# Designing a nanobody against acyl carrier protein, one mutation at a time

We began with the surface to be covered: a patch built mostly from helices, where oily side chains lie among many acidic ones, with a few loop residues at its edge. It belongs to a bacterial acyl carrier protein, the small protein that carries growing fatty acid chains during their synthesis.

The target, acyl carrier protein: MTTANVEQKVKNIIADQLGVGEDEIKITSSFIEDLGADSLDIVELVMAMEEEFEVEIPDEEAENIKTVQDAVNYITTHKK

The binder was a nanobody, a single antibody domain that reaches its target mainly through three loops, CDR1 to CDR3. Residues are numbered straight along each chain, not by an antibody scheme.

The starting design: EVQLVESGGGLVQPGGSLRLSCAASGRTDGVEMYGWFRQAPGKGRELVASIRVYTGRTYYPDSVEGRFTISRDNAKRMVYLQMNSLRAEDTAVYYCAAIELLSPYSRLTYWGQGTQVTVSS

On the target, L40, V43 and M47 formed the oily part of the patch, with D38, D41, E44, E51, D59 and E63 supplying negative charge around it. In the starting design, the binder's I99 in CDR3 rested on V43 and M47, its R52 in CDR2 paired with the acids, and its Y105 in CDR3 lay against I32, I42 and K66.

Every structure and every verdict on binding here was computed; nothing was tested at the bench. Each design was compared with the incumbent, the best design so far.

## R52->I

The first design changed R52, in CDR2, to isoleucine, and predicted binding was weaker. R52 had formed salt bridges with the target's D38, D41 and E44 and touched L40. Isoleucine carries no charge, and the model could not place I52 dependably. Perhaps the rest of this interface did not make up for the lost charge pairing. The incumbent stayed.

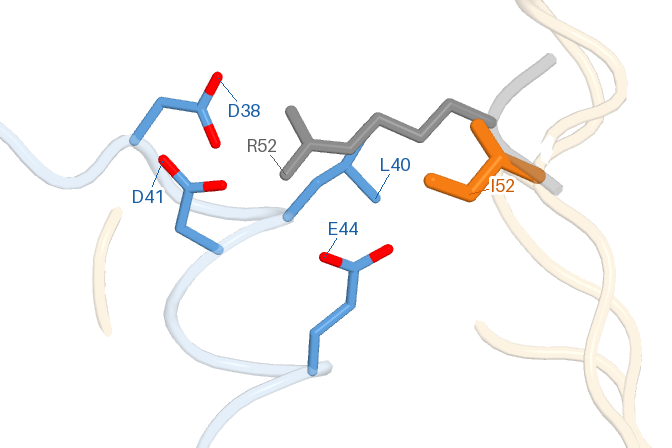
R52->I in close-up, with the old side chain in gray, the new one in orange and the target's D38, L40, D41 and E44 in blue. Throughout, dashed lines are the polar contacts of just the one model drawn; the text follows the consensus of the predictions, so the two can differ.

## Y59->F

Next came Y59, near the end of CDR2, changed to phenylalanine, which removes only the hydroxyl. Computed binding was essentially level. Y59 had both touched and hydrogen-bonded the target's Q17; F59 kept the touch and lost the bond. That bond probably contributed little in this setting. The incumbent was kept.

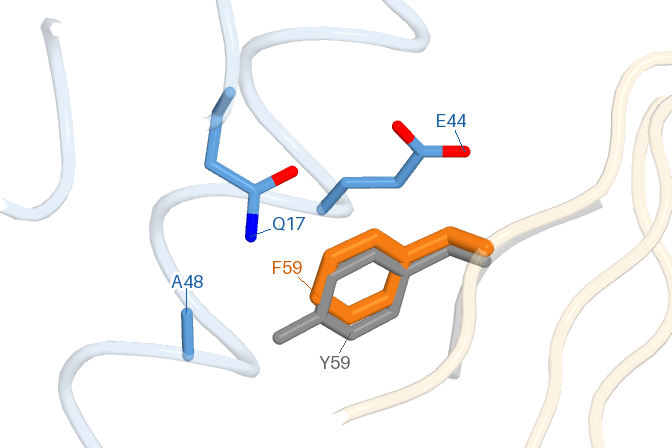
Y59->F in close-up, with the target's Q17, E44 and A48.

## R52->I/L101->I/S106->G

This design combined three mutations, one in CDR2 and two in CDR3, and the predicted effect was positive. I52 now lay against the target's L40, without the salt bridges of R52. I101 kept contact with S39 but not L40, and G106 gave up the hydrogen bond S106 had made to E63. Elsewhere, Y59 gained a hydrogen bond to E51, Y105 one to S30, and the backbone of S103 one to S39, while R57 lost its salt bridge with D41.

R52->I had looked unfavorable alone, so its effect seems to depend on its surroundings, but the contacts cannot say which partner mattered. All three mutations were carried forward.

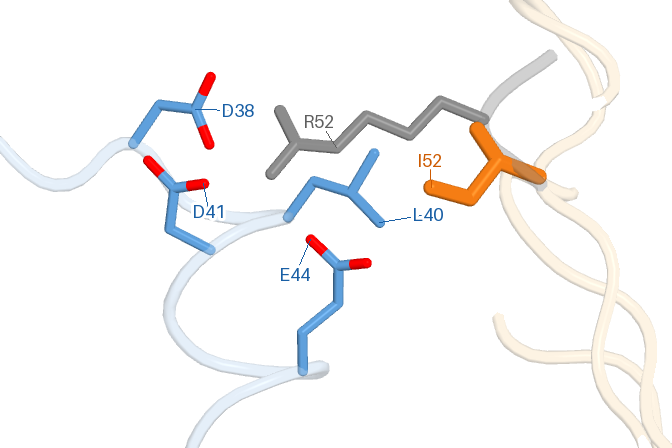
R52->I from the triple mutant in close-up, with the target's D38, L40, D41 and E44.

## S50->F

S50 sits in CDR2, and here it became phenylalanine. The mutation was predicted to boost binding. Serine had only brushed the target's M47; F50 lay against both M47 and E44, though the binder's M33 let go of E44. A likely reason is size: the broad aromatic ring could cover an oily methionine that serine was too small to reach. F50 joined the incumbent.

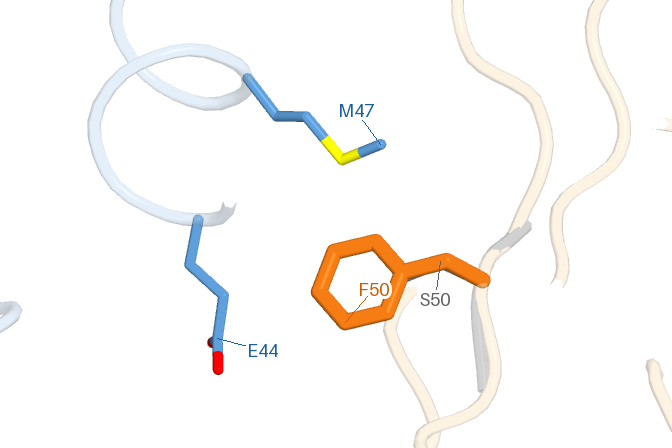
S50->F in close-up, with the target's E44 and M47.

## I99->T

I99, in CDR3, was replaced by threonine, and computed binding went down sharply. The isoleucine had rested on the target's V43 and M47, an oily pair. Threonine is smaller and more polar, so it probably suited them less well, and the model gave no reliable position for it. The incumbent stood.

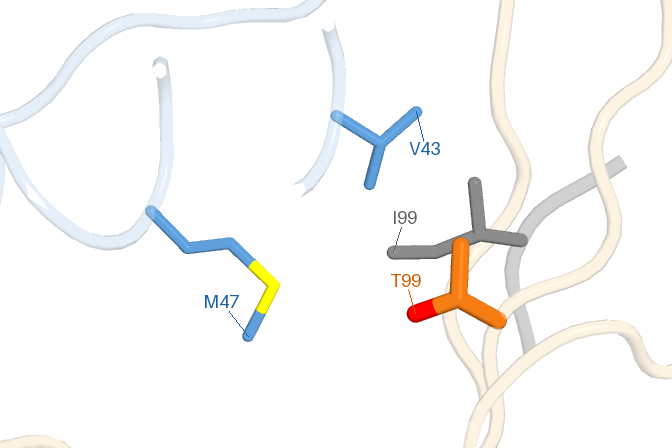
I99->T in close-up, with the target's V43 and M47.

## I52->N/I99->M/P104->H

Another triple followed, with one mutation in CDR2 and two in CDR3. It was expected to hurt binding badly. In the incumbent, I52 touched the target's L40, I99 covered V43 and M47, and the backbone of P104 hydrogen-bonded to S39. None of the replacements could be placed with any certainty. Swapping isoleucine for polar asparagine beside L40 may have contributed, but the blame cannot be divided among mutations made together. None was kept.

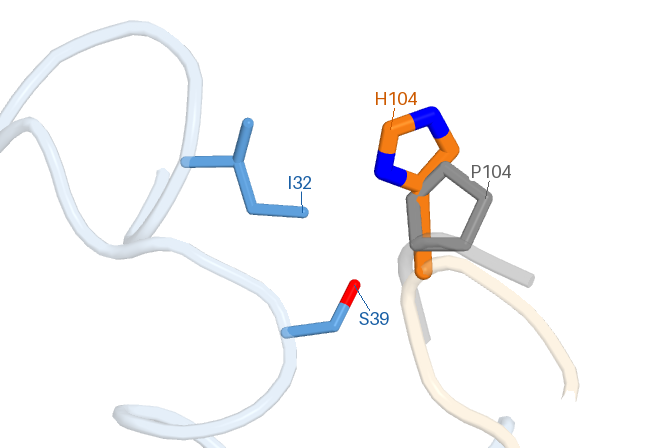
P104->H from this triple mutant in close-up, with the target's I32 and S39.

## I99->N

Back at I99, this design tried asparagine alone. Predicted binding was far weaker. The contacts at stake were again those with the target's V43 and M47, and N99 had no trustworthy placement against them. Asparagine's polar amide is a poor match for oily neighbors, which fits the result with threonine. I99 remained in the incumbent.

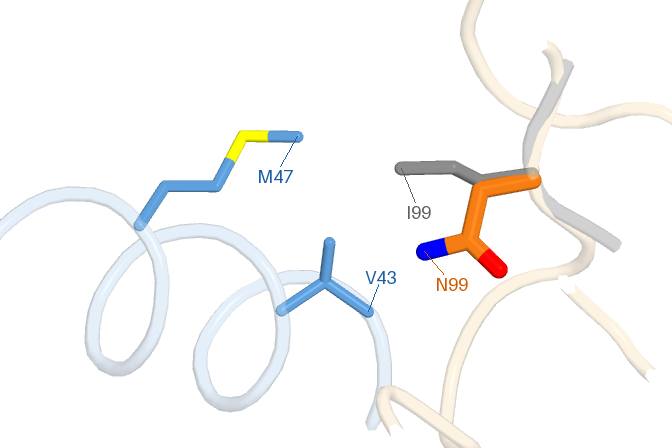
I99->N laid onto the earlier design's pose, with the target's V43 and M47.

## G106->S

This mutation put serine back at position 106 in CDR3, undoing one part of the first triple. It was predicted to diminish binding. S106 came no closer to the target's E63 than glycine had, and its old hydrogen bond did not return. Meanwhile S103 lost its backbone bond to S39, and Y105 lost its bond to the backbone of K66. Even a small added side chain may have disturbed the loop. Glycine stayed.

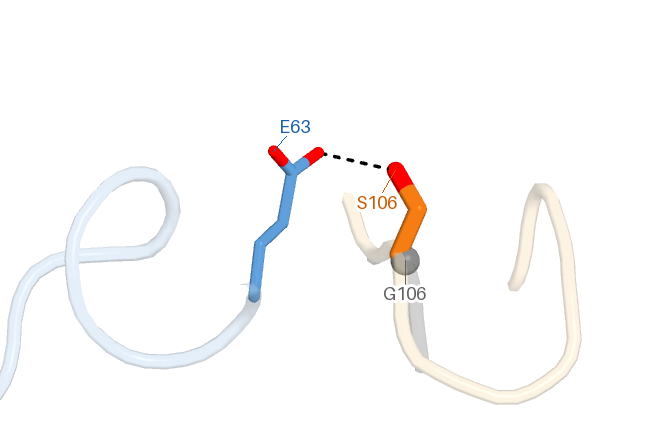
G106->S in close-up, with the target's E63.

## Y105->F

Y105, in CDR3, became phenylalanine, again a loss of just one hydroxyl. The predicted effect was strongly negative. Y105 had lain against the target's I32, I42 and K66 while hydrogen-bonding to S30 and to the backbone of I32 and K66. Phenylalanine keeps the ring but cannot make those bonds, which is probably why no dependable pose emerged. The incumbent kept its tyrosine.

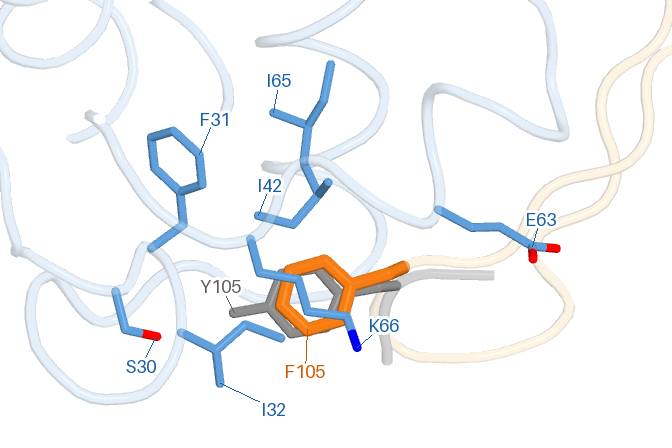
Y105->F in close-up, with the target's S30, F31, I32, I42, E63, I65 and K66.

## E32->Y

In CDR1, E32 was exchanged for tyrosine, and computed binding fell a long way. The glutamate had made only marginal contact with the target's L40, so there was little interface to lose, and Y32 could not be placed with assurance. The contacts do not explain so large a drop. E32 was retained.

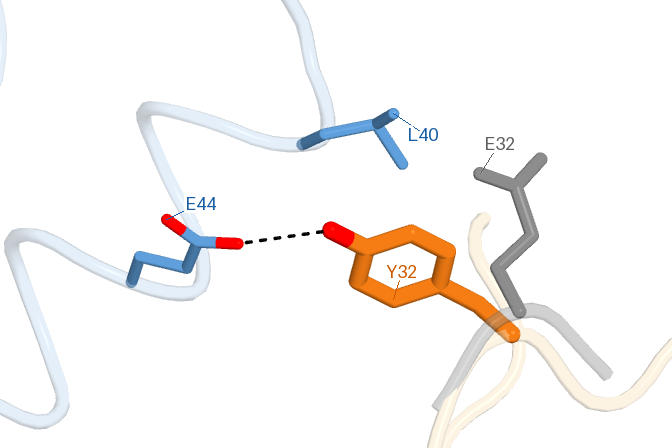
E32->Y in close-up, with the target's L40 and E44.

## L108->N

L108, late in CDR3, was changed to asparagine, and predicted binding was no different to speak of. Both side chains sat at the fringe of the target's D59. Nearby, R107 gained contact with A62 but lost V43 and V46, and Y105 lost its bond to the backbone of I32. With so little contact at 108, trading an oily side chain for a neutral polar one may simply have mattered little. L108 stayed.

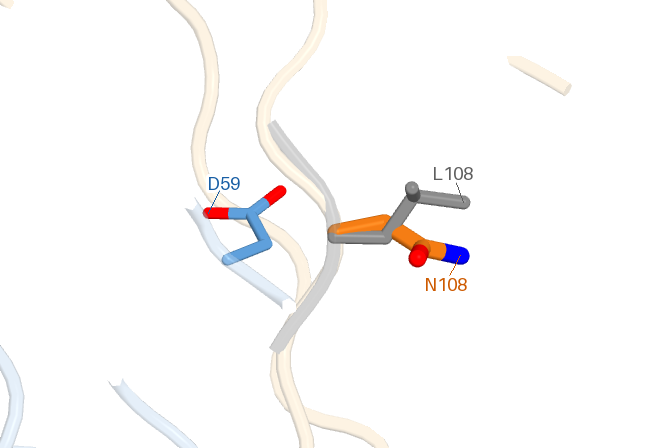
L108->N in close-up, with the target's D59.

## T109->H

Beside it, T109 became histidine, which was expected to hurt binding severely. T109 had held the target's D59 twice over, by a backbone hydrogen bond and by one from its side chain. H109 had no credible placement. Histidine can also hydrogen-bond, so size is the likelier problem: its ring may be too bulky for a spot that suited threonine. The incumbent was unchanged.

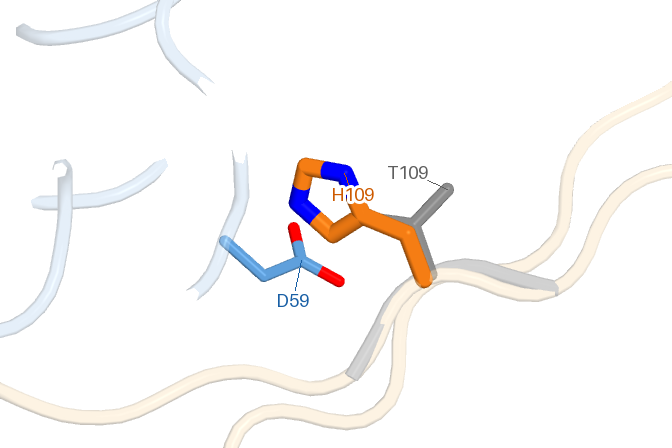
T109->H laid onto the earlier design's pose, with the target's D59.

## Y105->K

Position 105 came up again, this time with lysine, and predicted binding was much weaker. The tyrosine's contacts with I32, I42 and K66 and its hydrogen bonds were all in play, and the model found no convincing home for K105. Lysine has no aromatic ring, and its positive charge would sit near the target's own K66, a plausible source of trouble. Y105 held its place.

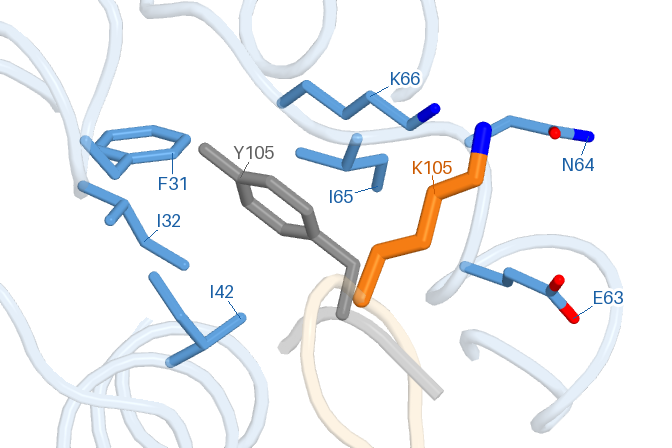
Y105->K laid onto the earlier design's pose, with the target's F31, I32, I42, E63, N64, I65 and K66.

## L108->K

Lysine was then tried at position 108, where asparagine had already been seen. This time computed binding went up. K108 still only skirted the target's D59, and no salt bridge was modelled. The likely advantage is general attraction between a positive charge and an acidic surface, which neutral asparagine could not offer. K108 entered the incumbent.

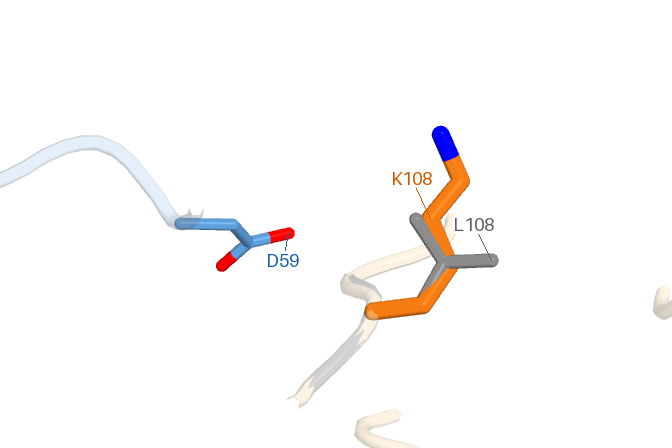
L108->K in close-up, with the target's D59.

## R107->I

Next door in CDR3, R107 was changed to isoleucine, and binding was predicted to suffer greatly. The arginine had lain along the target's D59; the isoleucine could not be positioned with confidence. Removing a positive charge beside an acid is the simplest explanation, although no salt bridge was modelled there in the incumbent. R107 was kept.

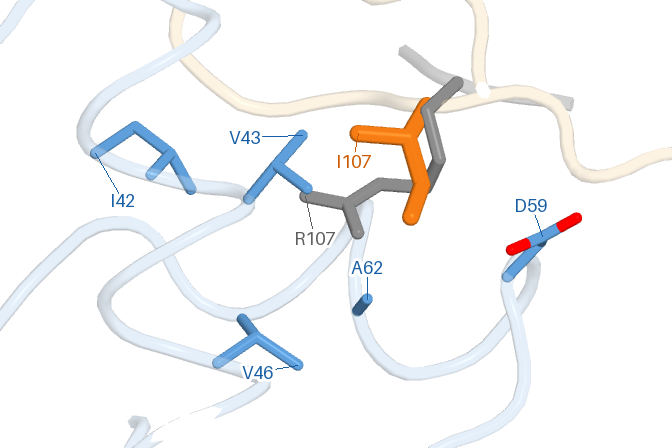
R107->I laid onto the earlier design's pose, with the target's I42, V43, V46, D59 and A62.

## F50->Y

F50, itself an earlier replacement in CDR2, became tyrosine, which adds a hydroxyl to the same ring. Predicted binding was stronger. Y50 still covered the target's E44 and M47, and now also hydrogen-bonded to E44. I99 regained M47 and Y105 touched E63, while F37 lost M47. The new bond to E44 is the plainest candidate for the gain. Y50 was carried forward.

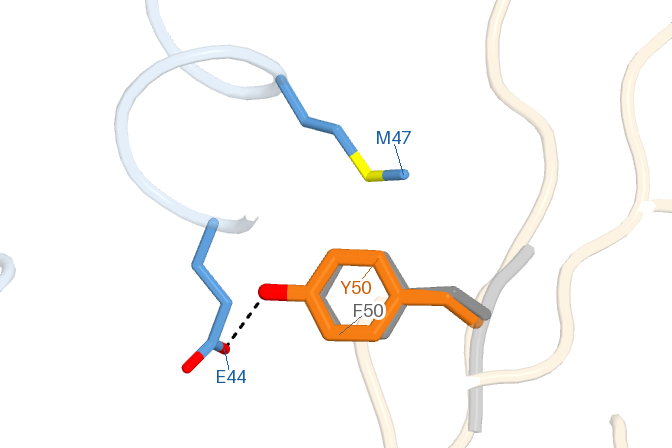
F50->Y in close-up, with the target's E44 and M47.

## S103->D

In CDR3, S103 was turned into aspartate, and the predicted effect was negative. The residue's backbone hydrogen bond to the target's S39 survived, but Y105 lost its bonds to S30 and to the backbone of I32 and K66. An extra negative charge facing an acidic target may be part of the reason. The incumbent stood.

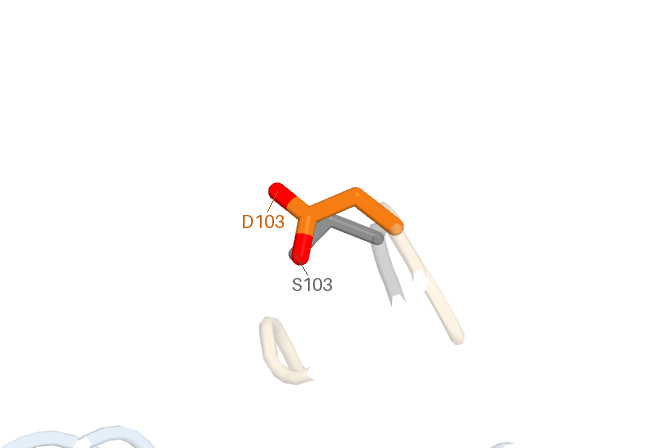
S103->D in close-up, with no target residue close enough to be drawn.

## S103->A

Alanine at the same position avoids the added charge, yet computed binding still went down. Here the backbone bond to S39 was lost, leaving A103 at the edge of contact. R107 gained a salt bridge with D59, but Y105 again lost its bonds to the backbone of I32 and K66. Losing serine's polar hydroxyl may have unsettled the loop. S103 was retained.

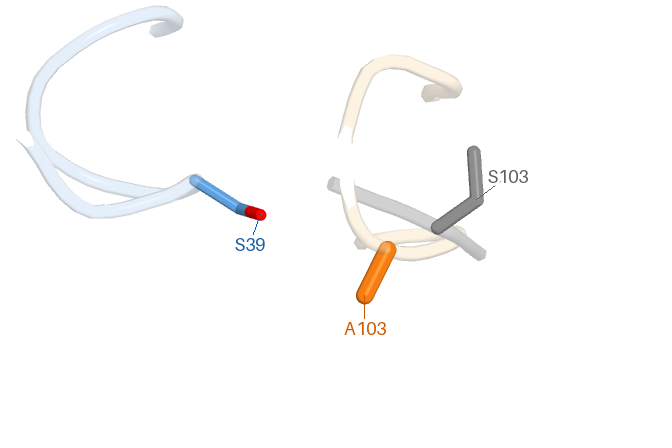
S103->A in close-up, with the target's S39.

## Y50->S

This mutation returned position 50 to the serine of the starting design, and predicted binding was weaker. Y50's cover over E44 and M47 disappeared, as did its hydrogen bond to E44, and S50 made no lasting contact of its own. M33 reached E44 and L47 reached M47, apparently without making up the difference. Serine is probably too short for this spot. Y50 stayed.

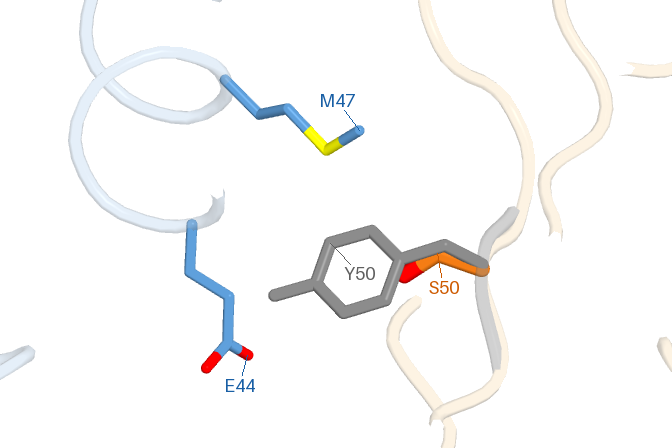
Y50->S in close-up, with the target's E44 and M47.

## The best design

The best design overall was the one that introduced Y50. It also carried I52, I101, G106 and K108, and its computed binding was far stronger than that of the starting design.

The final design: EVQLVESGGGLVQPGGSLRLSCAASGRTDGVEMYGWFRQAPGKGRELVAYIIVYTGRTYYPDSVEGRFTISRDNAKRMVYLQMNSLRAEDTAVYYCAAIEILSPYGRKTYWGQGTQVTVSS

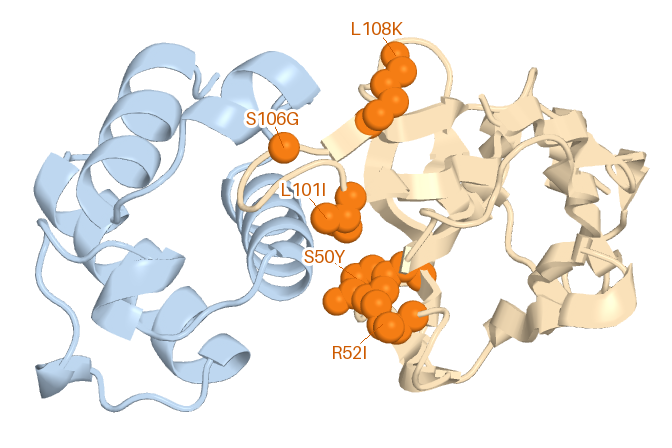
The whole final complex, with the target in pale blue, the binder in pale orange and the side chains that differ from the start as orange spheres.

## What this target wants from a binder

The predictions favor an oily center with polar anchors around it. At 99, isoleucine suits the target's V43 and M47; polar threonine and asparagine both fared badly there. At 50, an aromatic side chain is favored over serine, and tyrosine over phenylalanine, since it can cover M47 and also bond to E44.

Position 105 needs a tyrosine in full. Its ring lies among I32, I42 and K66 and its hydroxyl bonds nearby, and neither phenylalanine nor lysine could stand in.

Positive charge is favored near D59. R107 should stay, at least in preference to isoleucine, and lysine helped at 108 where asparagine changed nothing. T109, which bonds to D59, should not give way to bulky histidine. Added negative charge looks unwise at 103, but alanine was no remedy, so serine is the safer choice there.

Some lessons are less certain. At 106, glycine was favored over serine once I52 and I101 were in place. Isoleucine at 52 was unfavorable alone yet part of a successful trio, so its own worth is unsettled, as are those of I101 and of the histidine tried at 104. E32 is best left alone in favor of tyrosine's absence, though the contacts do not show why.